Substitutions in a nanobody directed at a DUF7674 domain-containing protein

The target is a DUF7674 domain-containing protein from Cytophagales, possibly a single domain of it. The binding site is largely helical, is bordered by loops near both ends of the chain, and mixes hydrophobic side chains with acidic and basic ones.

Target sequence: MNFIIVKPQLSKEELIELIIKEFPPTKEDILDEIYEGLIHLQVGVLADYTNQCIQKSRFDEVSRIFQFFDAVIDKVDSETDNAFYVSFLEHIDMDDGSNKQNEAIKLLPKKYLEAYKGLRNFS

Starting nanobody (VHH, 119 residues): QVQLVESGGGLVQPGGSLRLSCAASGSISSFSEMGWYRQAPGEQRESVASMLLGRILVYADSVKGRFTISRDNAKNTVALQMNSLKPEDTAVYYCHAAYRGPDERIAYWGQGTQVTVSS

Predicted starting complex, target first:
Amino acid sequence: MNFIIVKPQLSKEELIELIIKEFPPTKEDILDEIYEGLIHLQVGVLADYTNQCIQKSRFDEVSRIFQFFDAVIDKVDSETDNAFYVSFLEHIDMDDGSNKQNEAIKLLPKKYLEAYKGLRNFS
Amino acid sequence: QVQLVESGGGLVQPGGSLRLSCAASGSISSFSEMGWYRQAPGEQRESVASMLLGRILVYADSVKGRFTISRDNAKNTVALQMNSLKPEDTAVYYCHAAYRGPDERIAYWGQGTQVTVSS
Repeated sequence: MNFIIVKPQLSKEELIELIIKEFPPTKEDILDEIYEGLIHLQVGVLADYTNQCIQKSRFDEVSRIFQFFDAVIDKVDSETDNAFYVSFLEHIDMDDGSNKQNEAIKLLPKKYLEAYKGLRNFS
Repeated sequence: QVQLVESGGGLVQPGGSLRLSCAASGSISSFSEMGWYRQAPGEQRESVASMLLGRILVYADSVKGRFTISRDNAKNTVALQMNSLKPEDTAVYYCHAAYRGPDERIAYWGQGTQVTVSS
């Protein structure tokens, strides 16, 4: 028997605090006054950080970022869930055929691969 | 296959305390989430407290400051300390564990333990 599950939601503010705690290099950009109240831009900072980590071959950090995304995606509200797809996942460059990008996409949990490919085809 | 065994539920007066415990039969170090959900009659099951990635603590707003989730890796257990209990905390409490398989999130549930807060 399947239960209808209602999980506590992380507020947008709580999520931003978690991102800063887990990934301190995002702090200055994510707290930029221009981004305040704009969850898509704030989540986009994590995508920018991920791209930087890929370019620097910091694949342990890329793995940690994807594990964080996977762990919190079921805890956020619907707007933030959408932002994680269209402002985080869609904005990570993992499809140009380079060695670094090929290594990065292997770290993305398989359940997100179809969504990633779909998002990149429409952008 | 993972089995979750809950203990510690019961009847308590408002303002009282209970400690729930959940023992897991498999290694808990592989779980992306362990925690507690509750369901009151006629309501949907809701997350009460969760430990994500072994370290990130998430609580429902209604229990913050009163409930504390903790973990004992040596005993493969997760506990929920519930203080300052209120009648609205009355529910069946379920231990929950989940991990990410290659293609899916795999979740395990305990059978539930009743917590009743009544004068």

All structures and effects described here come from computational prediction, and none is confirmed by experiment. Residues are numbered sequentially along each chain, without an antibody numbering scheme. Each variant is made from, and compared with, the best design so far, called the baseline.

In the starting model, the binder's CDR2 lies against target L10, L18, E22, F68, A71 and K75. Binder E33, R55, K64 and R105 form salt bridges with target K75, E22, E14 and D74, respectively.

(1) L53F enlarges a CDR2 leucine that rests on target A71. In this variant, interaction with the target is predicted to be disfavoured, and the baseline stands. The model cannot place the binder reliably, so the new contacts are unknown. A rigid ring may fit poorly where leucine meets the helix.

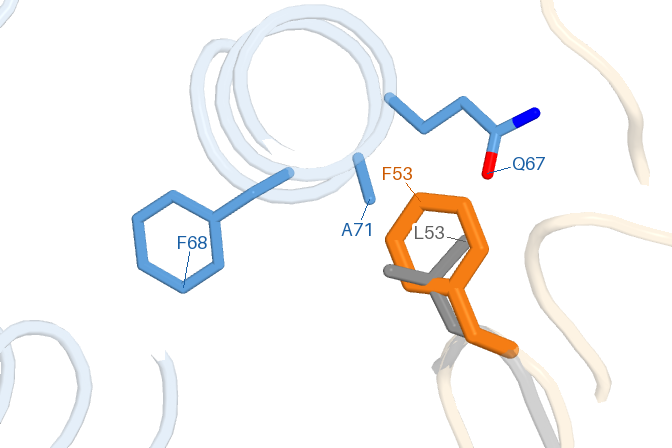
L53F overlaid on the baseline pose, with the old side chain in gray, the new one in orange and target Q67, F68 and A71 in blue. In every panel, a dashed line is a polar contact in that particular model; some don't hold up in repeat predictions, and the text doesn't count them.

(2) L52K and I56M alter two CDR2 residues: L52 touches target K75, and I56 sits against target L18, E22 and F68. The predicted effect is weaker binding, and neither is kept. No dependable pose emerges. Lysine could repel K75, and flexible methionine could fill the hydrophobic patch less well, but the two effects cannot be separated.

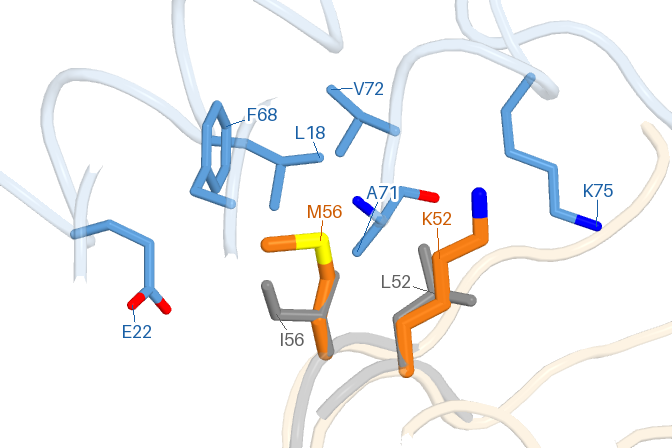
L52K and I56M overlaid on the baseline pose, with target L18, E22, F68, A71, V72 and K75.

(3) G101S adds a small polar side chain at a CDR3 position with no consistent target contact. The predicted effect on binding is about neutral, and glycine stays. Serine finds no steady partner either, which probably explains the indifference.

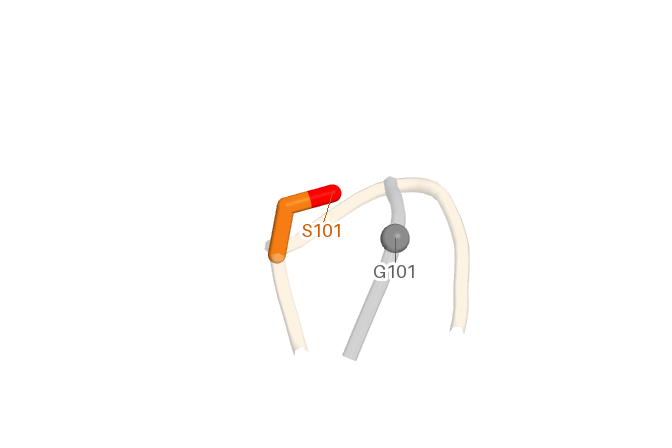
G101S, with no target residue near enough to be drawn.

(4) S50W puts tryptophan in place of a CDR2 serine that grazes target K75. Interaction is predicted to be disfavoured, and the variant is set aside. Its binding geometry is uncertain; there may be too little room for an indole beside K75.

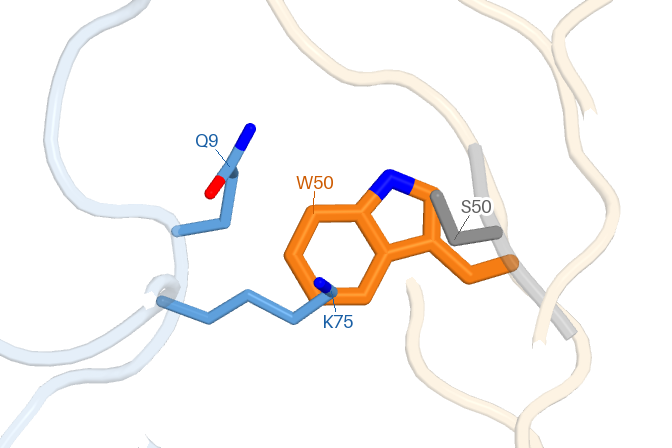
S50W, with target Q9 and K75.

(5) R55H and P102L change CDR2 and CDR3 together. Binder R55 forms a salt bridge with target E22 but lies near the like-charged target R64, while P102 only brushes target K110. The expected effect is stronger binding, and this variant becomes the baseline. H55 hydrogen-bonds to E22, and L102 rests on target P109 and makes a backbone-to-backbone hydrogen bond with K110. In the framework, Q44 gains contact with target I5 and Y37 loses its hydrogen bond to target K75. A mostly neutral histidine plausibly relieves repulsion while leucine adds nonpolar contact, although this variant alone cannot divide the credit.

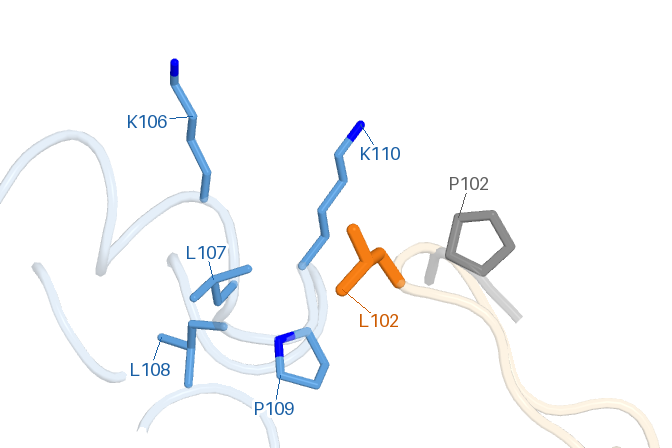
P102L, with target K106, L107, L108, P109 and K110.

(6) S50I and L53V introduce two β-branched residues into CDR2, where S50 lightly touches target K75 and L53 meets target A71. The computed effect on binding is strongly detrimental, and both are dropped. With no trustworthy pose, the cause is open: isoleucine may crowd position 50, as proposed for tryptophan, or valine may fall short of the helix.

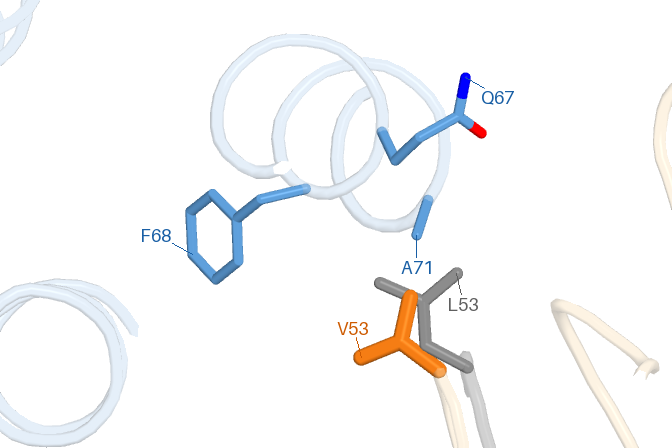
L53V, with target Q67, F68 and A71.

(7) R100Y replaces a CDR3 arginine that lies against target D70 and forms a salt bridge with it. Interaction is predicted to be favoured, and Y100 joins the baseline. Tyrosine contacts target A71, and binder L53 now also reaches target Q67. The added packing appears to outweigh the lost salt bridge, perhaps because binder R105 also pairs with D70.

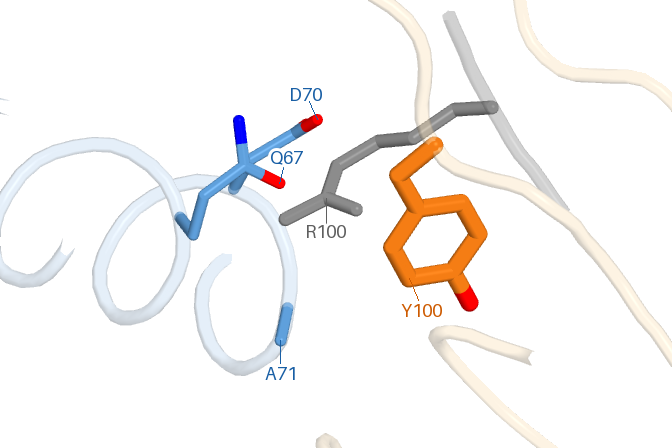
R100Y, with target Q67, D70 and A71.

(8) R105K keeps the charge of a CDR3 arginine that bridges target D70 and D74, hydrogen-bonds to the D70 backbone and sits near target K111. The predicted effect is much weaker binding, so arginine remains. Lysine makes only a glancing contact with K111, and binder Y100 loses its contact with target A71. Charge alone seems insufficient here, probably because lysine lacks the reach and the spread of hydrogen-bond donors that arginine offers.

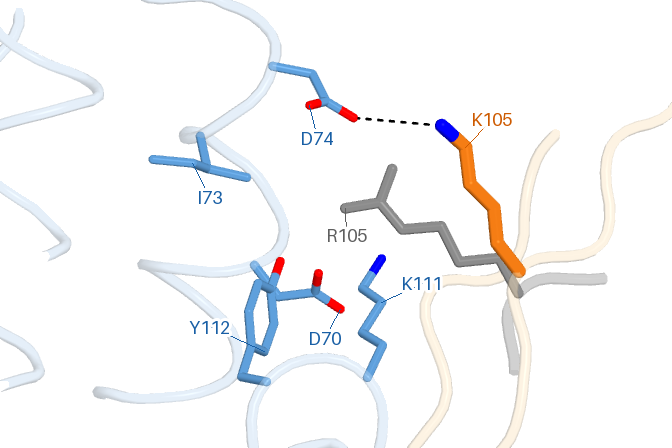
R105K, with target D70, I73, D74, K111 and Y112.

(9) H55R and G101S alter a histidine that touches and hydrogen-bonds to target E22 and a glycine that skims target P109. The modelled effect on binding is detrimental, and the baseline is unchanged. R55 regains the E22 salt bridge along with its proximity to target R64, while S101 remains marginal. Since G101S is about neutral in variant 3, arginine is the likelier cause.

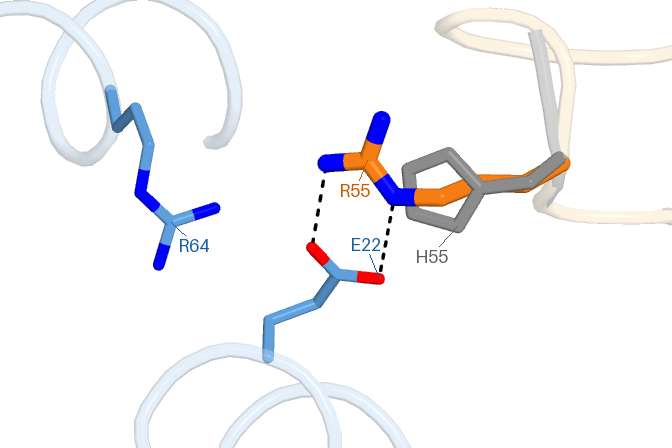
H55R, with target E22 and R64.

(10) V58F enlarges a CDR2 valine seated against target Q9 and L10. Interaction is predicted to be strongly disfavoured, and valine is retained. The model gives no reliable arrangement of the complex; the ring may be too bulky to lie against the target's N-terminal loop.

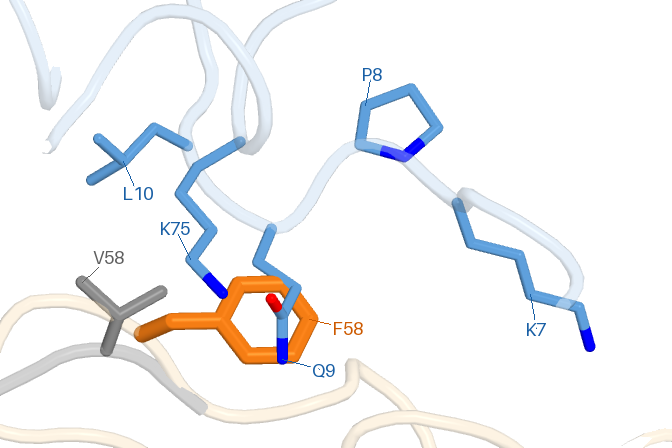
V58F overlaid on the baseline pose, with target K7, P8, Q9, L10 and K75.

(11) H55R, now alone, replaces the histidine hydrogen-bonded to target E22. The predicted effect is weaker binding, and histidine stays. Arginine contacts E22 and forms the salt bridge, but again approaches target R64, and binder L53 loses contact with target F68. This isolates a preference for histidine over arginine and suggests that a salt bridge can cost more than it gains when a like charge is adjacent.

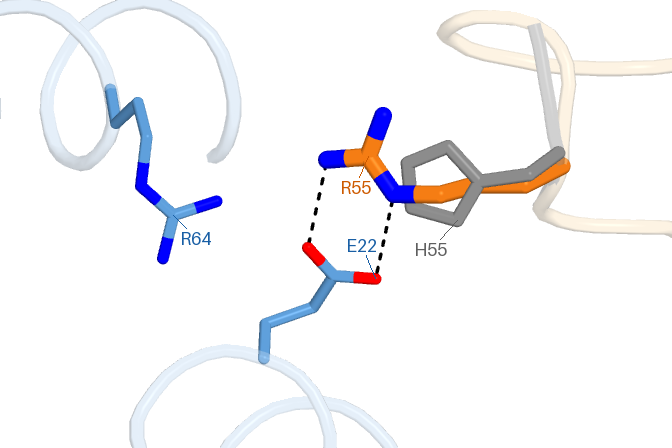
H55R as a single substitution, with target E22 and R64.

(12) Y100K returns a positive charge to the position where tyrosine rests on target A71. The predicted effect on binding is favourable, and K100 is carried forward. Lysine forms a salt bridge with target D74. Binder R105 gives up its own bridge to D74 and its hydrogen bond to the target D70 backbone, but still pairs with the D70 side chain. Giving each aspartate its own partner may be the advantage, which would also explain why the original R100, directed at D70, does less well.

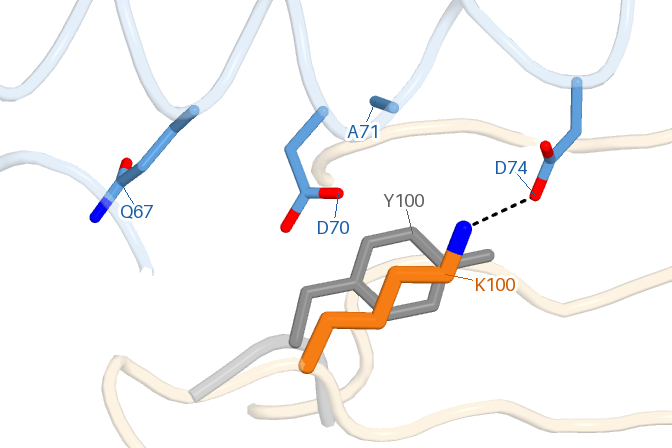
Y100K, with target Q67, D70, A71 and D74.

(13) H55R and L102P restore two starting residues. In the baseline, H55 engages target E22, and L102 lies on target L107 and P109 with a backbone hydrogen bond to K110. Interaction is predicted to be strongly disfavoured, and neither reversion is kept. R55 again pairs with E22 close to target R64, while P102 keeps the backbone bond but loses the nonpolar contacts. The drop exceeds that for H55R alone, which suggests that leucine's packing contributes, although the baselines differ.

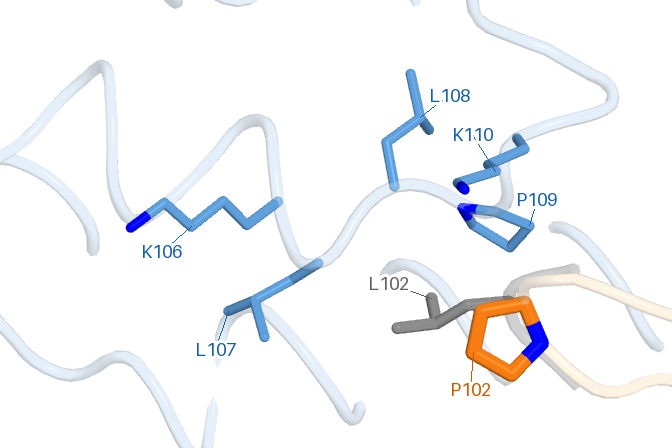
L102P, with target K106, L107, L108, P109 and K110.

(14) G101R and R105E redistribute charge in CDR3. G101 scarcely reaches target P109, whereas R105 pairs with target D70 and lies against the like-charged K111. The predicted effect is much weaker binding, and the baseline holds. R101 finds no stable partner. E105 gains a salt bridge with K111 but faces the negative D70, and binder K100 now sits near K111. Losing the D70 pairing is a plausible cause, consistent with variant 8, but G101R may share responsibility.

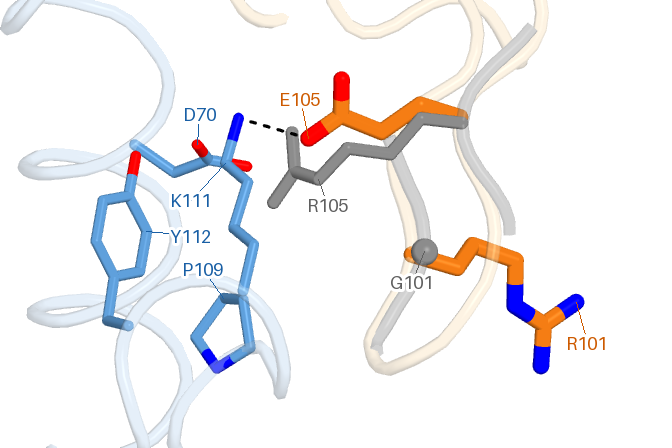
G101R and R105E, with target D70, P109, K111 and Y112.

(15) L53H places a polar ring where leucine contacts target Q67 and A71. The computed effect on binding is strongly detrimental, and leucine is kept. No pose is certain enough to read contacts from. Together with the phenylalanine and valine variants, the result suggests that this position needs both the shape and the nonpolar character of leucine.

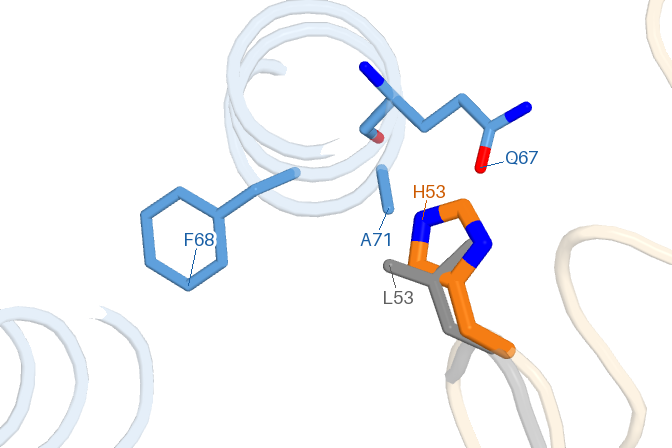
L53H overlaid on the baseline pose, with target Q67, F68 and A71.

The best design overall is variant 12, which differs from the start by R55H, R100K and P102L. It is predicted to bind far better than the starting nanobody, and its interface is modelled with confidence.

Final sequence: QVQLVESGGGLVQPGGSLRLSCAASGSISSFSEMGWYRQAPGEQRESVASMLLGHILVYADSVKGRFTISRDNAKNTVALQMNSLKPEDTAVYYCHAAYKGLDERIAYWGQGTQVTVSS

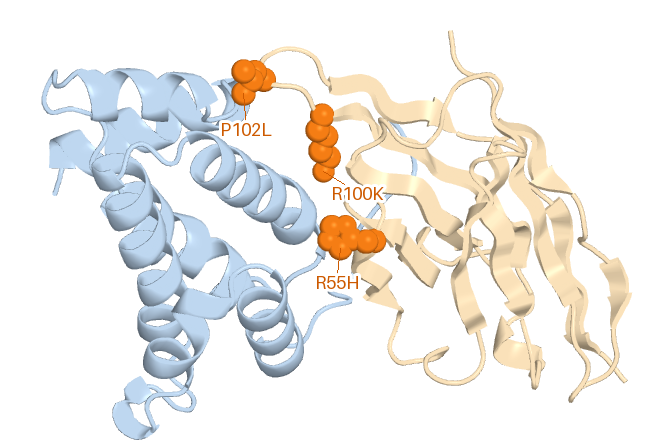
The final complex, with the target in pale blue, the binder in pale orange and the side chains changed by R55H, R100K and P102L as orange spheres.

Against this target, the predictions favour a compact aliphatic CDR2 surface: binder L52 on target A71 and K75, L53 on Q67 and A71, I56 on L18, E22 and F68, and V58 on Q9 and L10. Positions 52 and 56 are tested only together. Beside this surface, the preferred residues are a small serine at 50, which hydrogen-bonds to target K75, and histidine at 55, which engages target E22 probably without bringing a charge near R64.

In CDR3, the predictions favour lysine at 100 for target D74, arginine at 105 for target D70, and leucine at 102 for target L107 and P109, while position 101 contributes little contact. Salt bridges from binder E33, K64 and D103 to target K75, E14 and K110 add to the modelled interface but are untested. The changes to avoid, on these predictions, are bulk at 50 or 58, rings at 53, arginine at 55, and replacement of R105, even by lysine.